The target is a polymerase beta nucleotidyltransferase domain-containing protein from Methanosarcinales.

Target sequence: MISKNDKLLILKYAKKYKLTRVILFGSSSERTDANDIDIGVIGLAPESFFDFCWELYRDLSKPLDVIDLSKDCLFNKLVKRDGVVLYG

Starting nanobody, numbered sequentially along the chain: QVQLQESGGGLVQAGGSLRLSCAASEHDLIILLSGWFRQAPGKEREFVAAINWSRGTTYYADSVKGRFTISRDNAKRTQYLQMSSLKPEDTAVYYCAAVFRPKDPSNPKAELYWGQGTQVTVSS

Predicted starting complex, target first:
């Protein structure tokens, strides 16, 4: 689970970058003491990836890991199936 | 004070290859994200590639996908951009960028740093 403030920040930037969906996964979806925040994103333009991550790294309470769920691979299918939807 | 040092730029013929390097000077910081941007004369700076240092996940602009490869070396605190199948359209000043945070957990504030740029010129 992630803090209310971190969730609000993720939602703010999801809207700014016009994402379709944000999914929380990994240990941060299950534990409050996780070392990082793991999110999968749909709809993030490749040109915006660095800036999106930078703004979240700047503002979040924990280090961010981001994956692009647009690619069709097994890991991404599991994140989409089992992860916690934060946006979209 | 963090400095990013680019190297490896130069003049190359179309179809050729170059490898850019970007080394970080400061060791008390954790590298979170790094990447490359480029700016051709009269154009806006554009994204080229990025790498997440935690997972090693890479991201590319469509215009370079399949031709450029970004990588990192944790021990040398250096990122690399291997450029292959170069085209005249790739001519630009290439800037490395990196996001760091302090190792001190009481101050988790990340900061973004830019290199001074290295010229890449691809002749026809």
């Amino acid at each position: 689970m992630i803090s209310k403030n971190d969730k609000l920040l993720i939602l703010k930037y999801a809207k700014k970058y016009k994402l379709t969906r944000v999914i929380l996964f990994g240990s941060s979806s299950e534990r409050t003491d996780a070392n990082d925040i793991d999110i999968g994103v749909i709809g993030l333009a490749p040109e915006s990836f660095f800036d999106f991550c930078w703004e979240l790294y700047r503002d979040l309470s924990k280090p961010l890991d981001v994956i692009d769920l647009s690619k069709d691979c097994l890991f991404n299918k599991l994140v989409k199936r089992d992860g916690v939807v934060l946006y979209g | 004070q963090v400095q990013l040092q680019e190297s490896g730029g130069g003049l190359v013929q179309a179809g050729g290859s170059l490898r850019l390097s970007c080394a970080a000077s400061e060791h008390d910081l954790i590298i979170l994200l790094s990447g490359w941007f480029r700016q051709a004369p009269g154009k806006e700076r554009e994204f080229v590639a990025a790498i997440n240092w935690s997972r090693g996940t890479t991201y590319y602009a469509d215009s370079v996908k399949g031709r450029f490869t970004i990588s990192r070396d944790n021990a040398k605190r250096t990122q690399y951009l291997q450029m292959s199948s170069l085209k005249p359209e790739d001519t630009a000043v290439y800037y490395c960028a990196a996001v760091f945070r302090p190792k001190d957990p009481s101050n988790p504030k990340a900061e973004l740093y830019w290199g001074q740029g290295t010229q890449v010129t691809v002749s026809s």

Every structure and every effect on binding described here is a computed prediction, not a measurement.

## Trial 1: Positions 33 and 59

The starting nanobody is the reference, the design to beat. Its leucine 33 changes to methionine and tyrosine 59 to arginine. Leu33, in CDR1, rests on the target's Phe50 and Tyr57; Tyr59, in CDR2, meets target Phe49 and hydrogen-bonds to the Val66 backbone.

Predicted binding is about the same, and the reference stays. Met33 additionally reaches target Cys53 and Trp54, while Arg59 shifts its hydrogen bond to the target's Leu44 backbone and forms a salt bridge with Asp68. The cost of ordering flexible side chains may offset these gains.

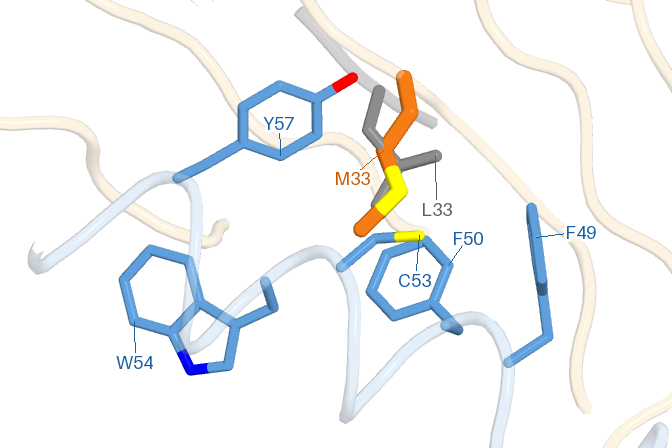
Leucine 33 to methionine, with the old side chain gray, the new one orange, and target Phe49, Phe50, Cys53, Trp54 and Tyr57 blue. Dashes in these pictures mark polar contacts in a single prediction; some don't hold up in repeat predictions, and the text doesn't count them.

## Trial 2: Positions 33 and 35

The edits are leucine 33 to valine and glycine 35 to isoleucine. Leu33 lies against target Phe50 and Tyr57, whereas Gly35 only grazes Phe50.

The variant scores far below the reference and is dropped. It cannot be placed on the target with confidence, so its contacts are unknown. Isoleucine may crowd the space beside Phe50, or valine may be too short to replace leucine.

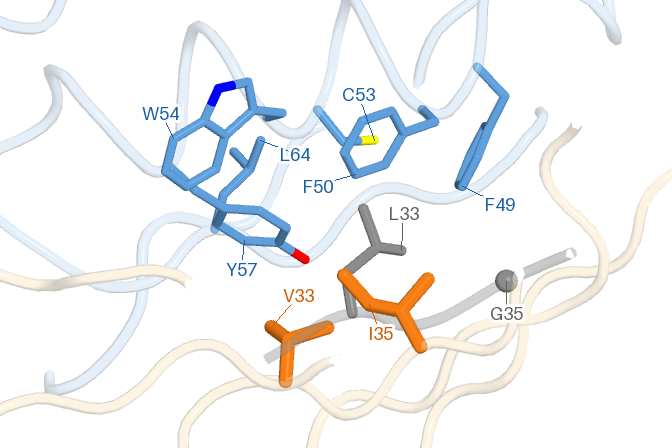
Leucine 33 to valine and glycine 35 to isoleucine, near target Phe49, Phe50, Trp54 and Tyr57.

## Trial 3: Positions 34 and 52

Serine 34, in marginal contact with target Phe50, changes to threonine. Asparagine 52, hydrogen-bonded to target Tyr57, changes to lysine.

Predicted binding hardly moves, and neither edit is kept. Thr34 remains peripheral. Lys52 trades the Tyr57 bond for contact with target Phe49, a salt bridge to Asp65 and a hydrogen bond to the Val66 backbone. Stripping water from the charges may cost as much as pairing them returns.

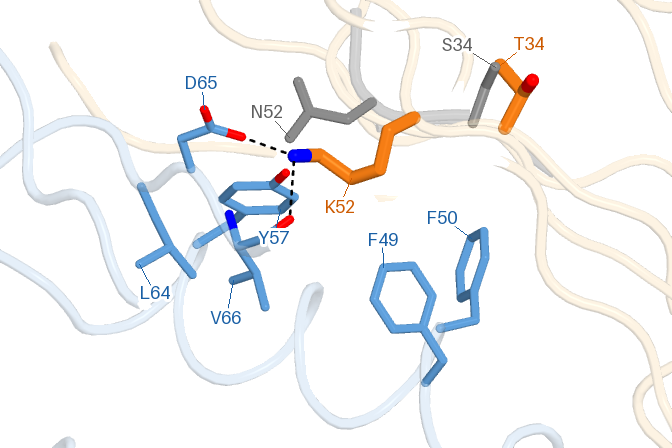
Asparagine 52 to lysine and serine 34 to threonine, with target Phe49, Phe50, Tyr57, Asp65 and Val66.

## Trial 4: Positions 59 and 111

Changing tyrosine 59 to phenylalanine removes the hydroxyl from a residue that touches target Phe49 and bonds to the Val66 backbone. Glutamate 111, which brushes target Trp54 from CDR3, changes to alanine.

The design scores about level with the reference, which stands. Phe59 lies against target Phe49 and Asp68, and Ala111 still just brushes Trp54. The lost hydrogen bond appears dispensable when the ring remains.

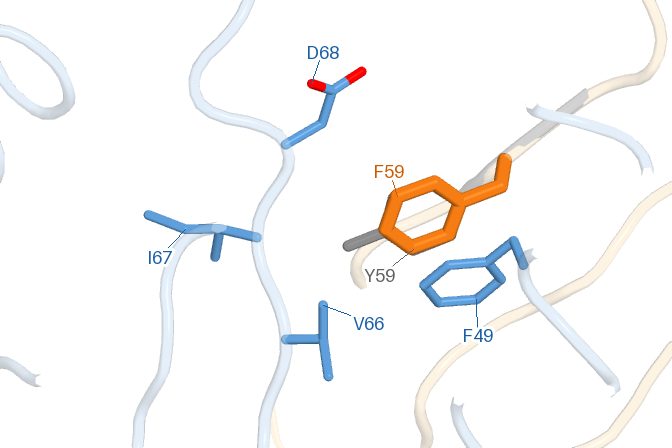
Tyrosine 59 to phenylalanine, beside target Phe49, Val66, Ile67 and Asp68.

## Trial 5: Positions 52 and 110

Asparagine 52 changes to glutamine and alanine 110 to glycine. Both original residues engage target Tyr57, the first through a hydrogen bond and the second through packing.

Together the edits are predicted to boost binding, and this design becomes the reference. Gln52 reaches target Phe49 and hydrogen-bonds to the Val66 backbone. Gly110 forms a backbone-to-backbone hydrogen bond with Tyr57, and the binder's Pro108 settles against target Ser61 and Lys62. Losing a methyl group plausibly lets CDR3 approach more closely, although either edit could supply the gain.

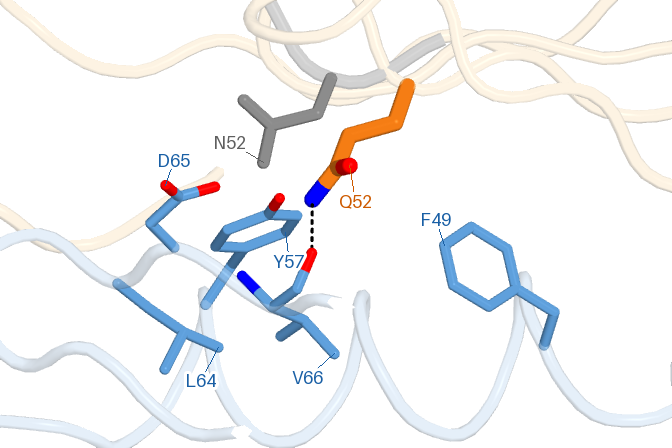
Asparagine 52 to glutamine, with target Phe49, Tyr57, Leu64, Asp65 and Val66.

## Trial 6: Positions 99 and 112

In CDR3, valine 99 changes to phenylalanine and leucine 112 to lysine. Both aliphatic residues press against target Phe50 and Trp54, and Val99 also meets Tyr57.

Predicted binding is much weaker, so the edits are discarded. Phe99 keeps Trp54 and Tyr57 but loses Phe50, and the binder's Gly110 loses its backbone hydrogen bond. Lys112 retains both of leucine's partners. The large ring may displace the loop, while lysine brings a charge to a largely nonpolar surface.

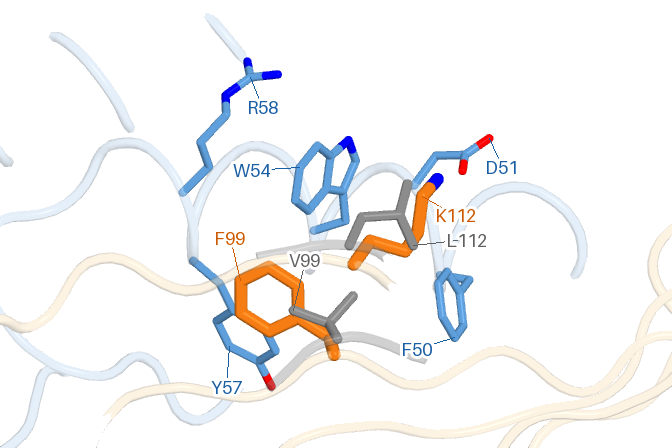
Valine 99 to phenylalanine and leucine 112 to lysine, facing target Phe50, Asp51, Trp54, Tyr57 and Arg58.

## Trial 7: Positions 32 and 35

Leucine 32, which leans on target Tyr57, changes to histidine. Glycine 35, at the edge of target Phe50, changes to serine.

This pair scores below the reference and is set aside. His32 still meets Tyr57. Ser35 now contacts target Phe50, while the binder's Ala50 loses its contact with that ring. Even a small side chain at 35 may disturb the fit, though the more polar histidine could also be responsible.

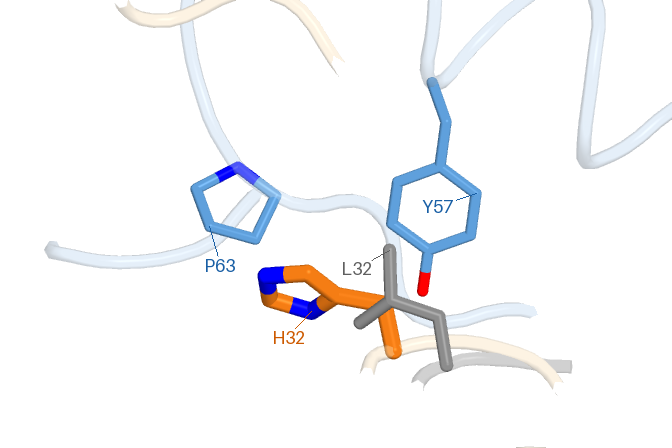
Leucine 32 to histidine, beside target Tyr57 and Pro63.

## Trial 8: Positions 35, 59 and 105

The edits are glycine 35 to valine, tyrosine 59 to leucine and proline 105 to valine. In the current reference, Tyr59 spans target Pro46, Phe49 and Asp68; Gly35 and Pro105 only skim target Phe50 and Pro63, respectively.

The combination is predicted to diminish binding sharply and is not kept. Leu59 retains only Phe49, and Val105 has no lasting contact. Val35 meets target Phe50 as the binder's Ala50 again loses it. Crowding would fit isoleucine, serine and valine at 35 alike, although none is tested alone.

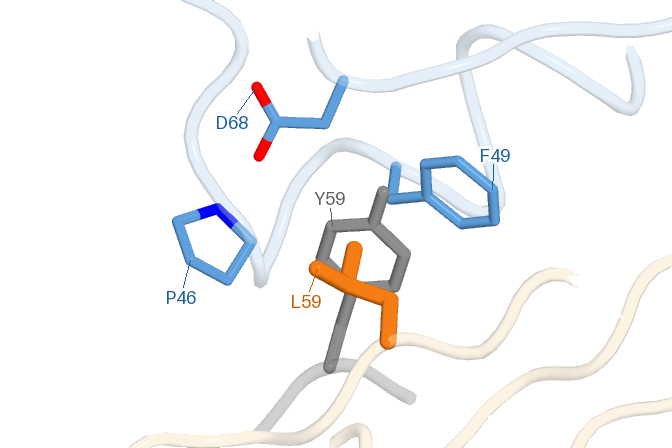
Tyrosine 59 to leucine, with target Pro46, Phe49 and Asp68.

## Trial 9: Positions 34 and 105

Serine 34 changes to isoleucine and proline 105 to threonine. The original residues make glancing contact with target Phe50 and Pro63, respectively.

Predicted binding is essentially unchanged, and the reference holds. Ile34 scarcely engages Phe50, Thr105 has no regular partner, and the binder's Ser54 loses a hydrogen bond to target Asp65. Both edited positions seem tolerant, probably because they contribute little to the interface.

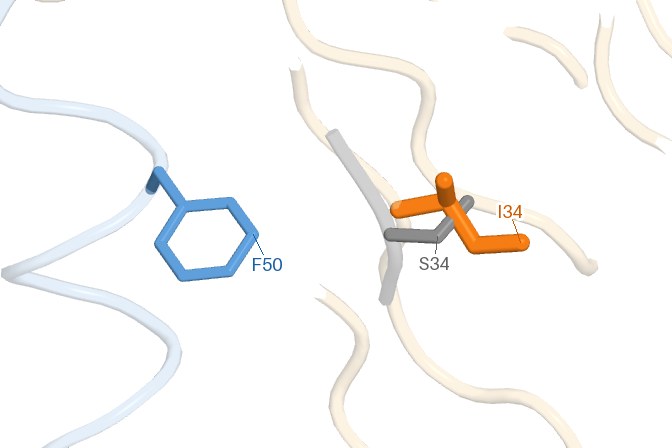
Serine 34 to isoleucine, near target Phe50.

## Trial 10: Positions 99 and 107

Valine 99, set against target Phe50, Trp54 and Tyr57, changes to isoleucine. Asparagine 107, which has no consistent target contact, changes to tyrosine.

The variant scores above the reference and replaces it. Ile99 keeps all these aromatic partners, and the binder's Leu33 gains contact with target Cys53. Tyr107 finds no stable partner. An extra methylene at 99 may fill the space more snugly without the bulk of a ring, but an indirect effect of Tyr107 cannot be excluded.

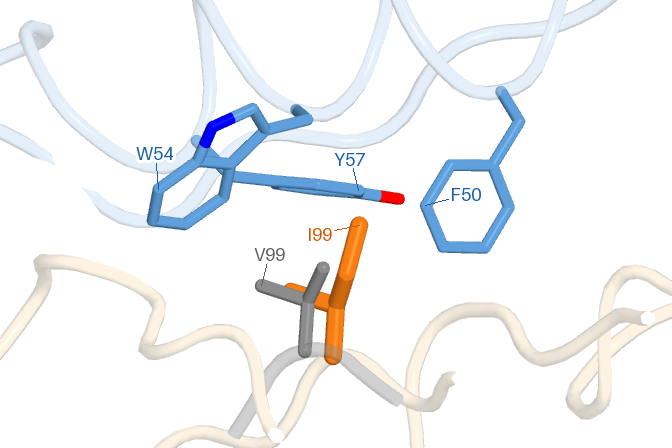
Valine 99 to isoleucine, against target Phe50, Trp54 and Tyr57.

## Trial 11: Positions 50, 59 and 99

Alanine 50 changes to valine, tyrosine 59 to glutamine and isoleucine 99 to tyrosine. Ala50 touches target Phe50, Tyr59 covers target Pro46, Phe49 and Asp68, and Ile99 meets target Phe50, Trp54 and Tyr57.

Predicted binding is weaker, leaving the reference in place. Val50 adds Phe49, while Gln59 hydrogen-bonds to Asp68 but gives up Pro46. Tyr99 reaches target Arg58 and bonds to its backbone, yet loses Phe50, just as phenylalanine does. This suggests that aromatic rings fit poorly at 99, though the other edits may contribute.

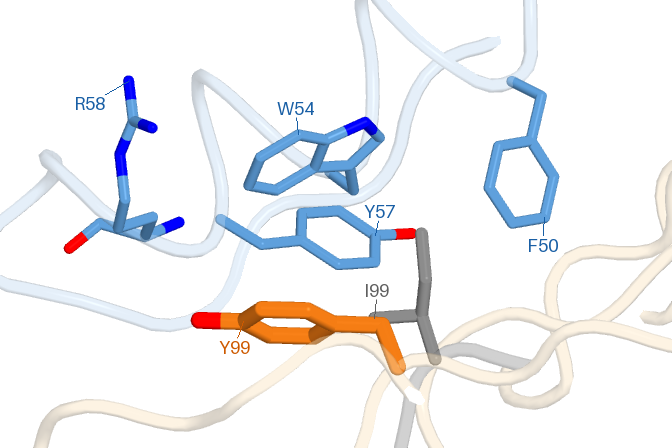
Isoleucine 99 to tyrosine, with target Phe50, Trp54, Tyr57 and Arg58.

## Trial 12: Positions 103 and 106

Lysine 103 changes to tyrosine and serine 106 to aspartate. Neither CDR3 residue maintains contact with the target.

The result scores on a par with the reference and is not carried forward. The new side chains also lack lasting contacts, which probably explains why the shift in charge matters so little.

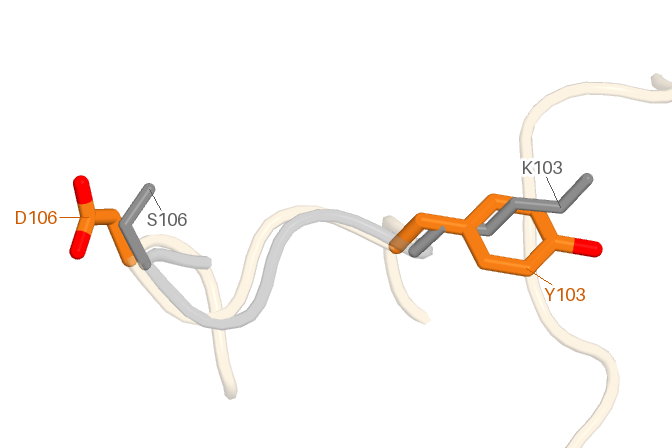
Lysine 103 to tyrosine and serine 106 to aspartate, with no target residue close enough to draw.

## Trial 13: Positions 109 and 112

The edits are lysine 109 to histidine and leucine 112 to aspartate. Lys109 lies along target Arg58 and hydrogen-bonds to the backbones of Asp59 and Leu60. Leu112 covers target Phe50 and Trp54.

Predicted binding falls steeply, and the reference is retained. His109 still bonds to the target backbone, now at Arg58 and Leu60. Asp112 hydrogen-bonds to Trp54 but no longer reaches Phe50. Charges of both signs at 112 have now accompanied large losses, suggesting a need for a hydrophobic residue, although neither is tested alone.

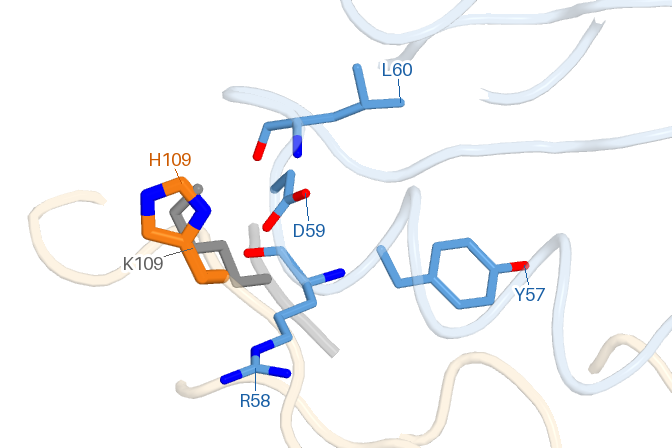
Lysine 109 to histidine, alongside target Tyr57, Arg58, Asp59 and Leu60.

## Trial 14: Positions 52 and 110

Glutamine 52 changes to leucine and glycine 110 back to alanine. Gln52 hydrogen-bonds to the target backbone at Val66, and Gly110 does so at Tyr57.

These edits are predicted to diminish binding and are dropped. Both hydrogen bonds vanish: Leu52 makes only faint contacts, and Ala110 simply rests on Tyr57. The binder's Pro108 also loses target Ser61 and Lys62. This mirrors trial 5 and supports the idea that the methyl group holds CDR3 away, though the two positions again change together.

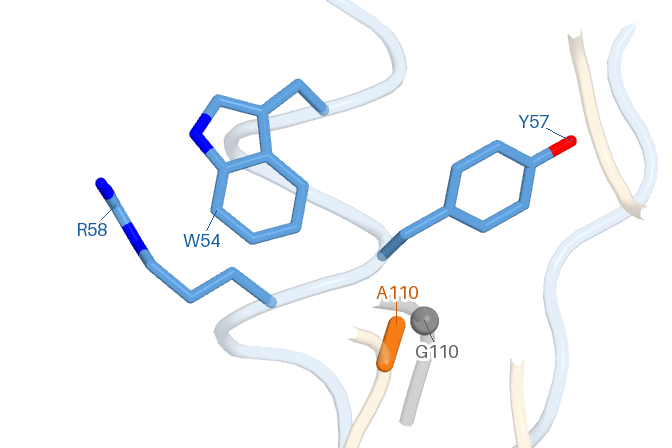
Glycine 110 to alanine, near target Trp54, Tyr57 and Arg58.

## Trial 15: Positions 33 and 55

Leucine 33, now nestled against target Phe49, Phe50 and Cys53, changes to phenylalanine. Arginine 55, which forms a salt bridge with target Asp65 and touches Ile67, changes to lysine.

The design scores below the reference and is not adopted. Phe33 exchanges Phe49 for target Tyr57, while Lys55 preserves arginine's contacts. A rigid ring may fit less well than leucine or methionine, or lysine may make a poorer salt bridge; the contacts do not settle which.

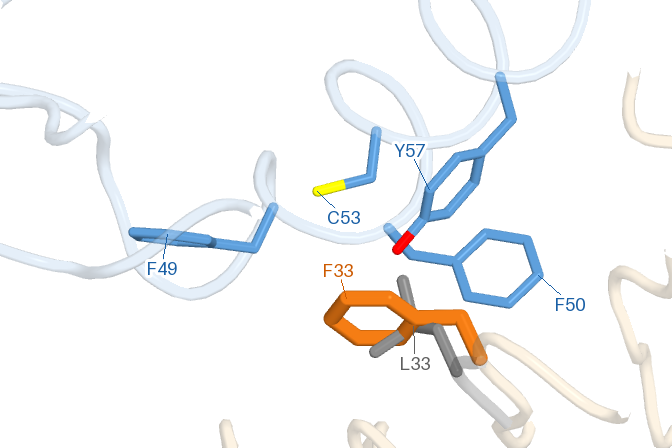
Leucine 33 to phenylalanine, among target Phe49, Phe50, Cys53 and Tyr57.

## Trial 16: Positions 28, 31 and 102

Aspartate 28 changes to threonine and isoleucine 31 to arginine in CDR1, and proline 102 to arginine in CDR3. None of the original residues has a persistent target contact.

Predicted binding is stronger, and the variant becomes the reference. The new residues have no persistent contacts either, although the binder's Gln52 regains target Phe49. The contacts do not readily explain the gain; altered loop shape or greater positive charge might play a part.

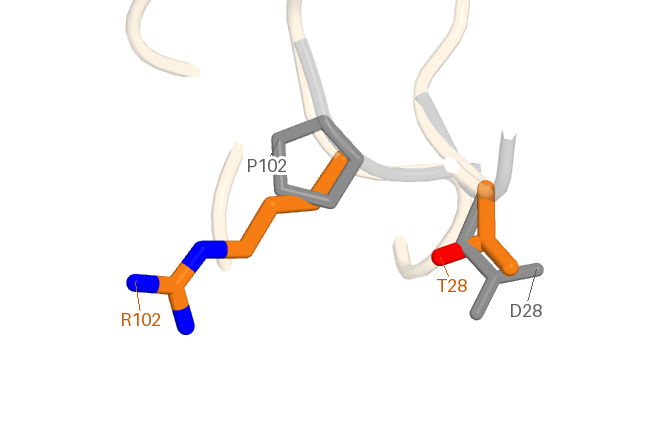
Aspartate 28 to threonine and proline 102 to arginine, with no target residue near enough to show.

## What the predictions favor

The best design comes from trial 16 and scores far above the start, with a confidently predicted interface. It carries Gln52 and Gly110 from trial 5, Ile99 and Tyr107 from trial 10, and Thr28, Arg31 and Arg102.

Final sequence: QVQLQESGGGLVQAGGSLRLSCAASEHTLIRLLSGWFRQAPGKEREFVAAIQWSRGTTYYADSVKGRFTISRDNAKRTQYLQMSSLKPEDTAVYYCAAIFRRKDPSYPKGELYWGQGTQVTVSS

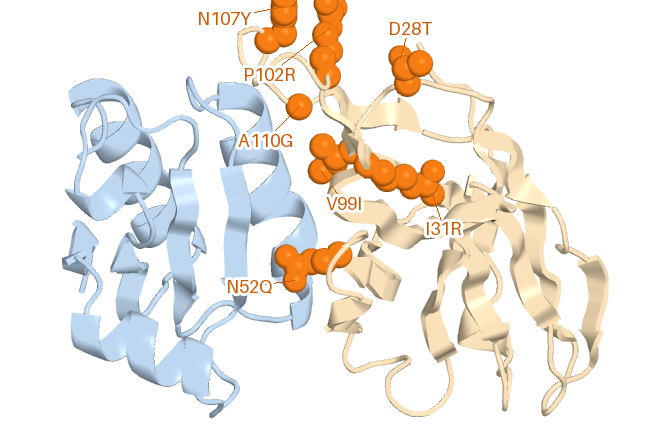
The final complex, with the target pale blue, the binder pale orange and side chains that differ from the start as orange spheres.

The predictions favor a closely fitted hydrophobic surface against the target's helical Phe49, Phe50, Trp54 and Tyr57. The binder supplies aliphatic Leu32, Leu33, Ile99 and Leu112, while its Phe37, Phe47, Ala50 and Ala97 help surround target Phe50. Glycine at binder position 35 appears to leave room for that ring.

Around this core, the favored designs hydrogen-bond to the target backbone: binder Gln52 to Val66, Lys109 to Asp59 and Leu60, and Gly110 to Tyr57. Binder Arg55 pairs with target Asp65. Position 59 accepts tyrosine, phenylalanine or arginine against target Phe49, and positions 34, 103, 105, 106 and 111 seem tolerant.

Because edits always come in groups, the cautions are inferences. The predictions argue against adding a side chain at 35, aromatic rings at 99 and perhaps 33, charge at 112, and leucine at 52 together with alanine at 110. They give little reward for extra salt bridges, and favor designs that preserve both the fit around target Phe50 and the backbone hydrogen bonds.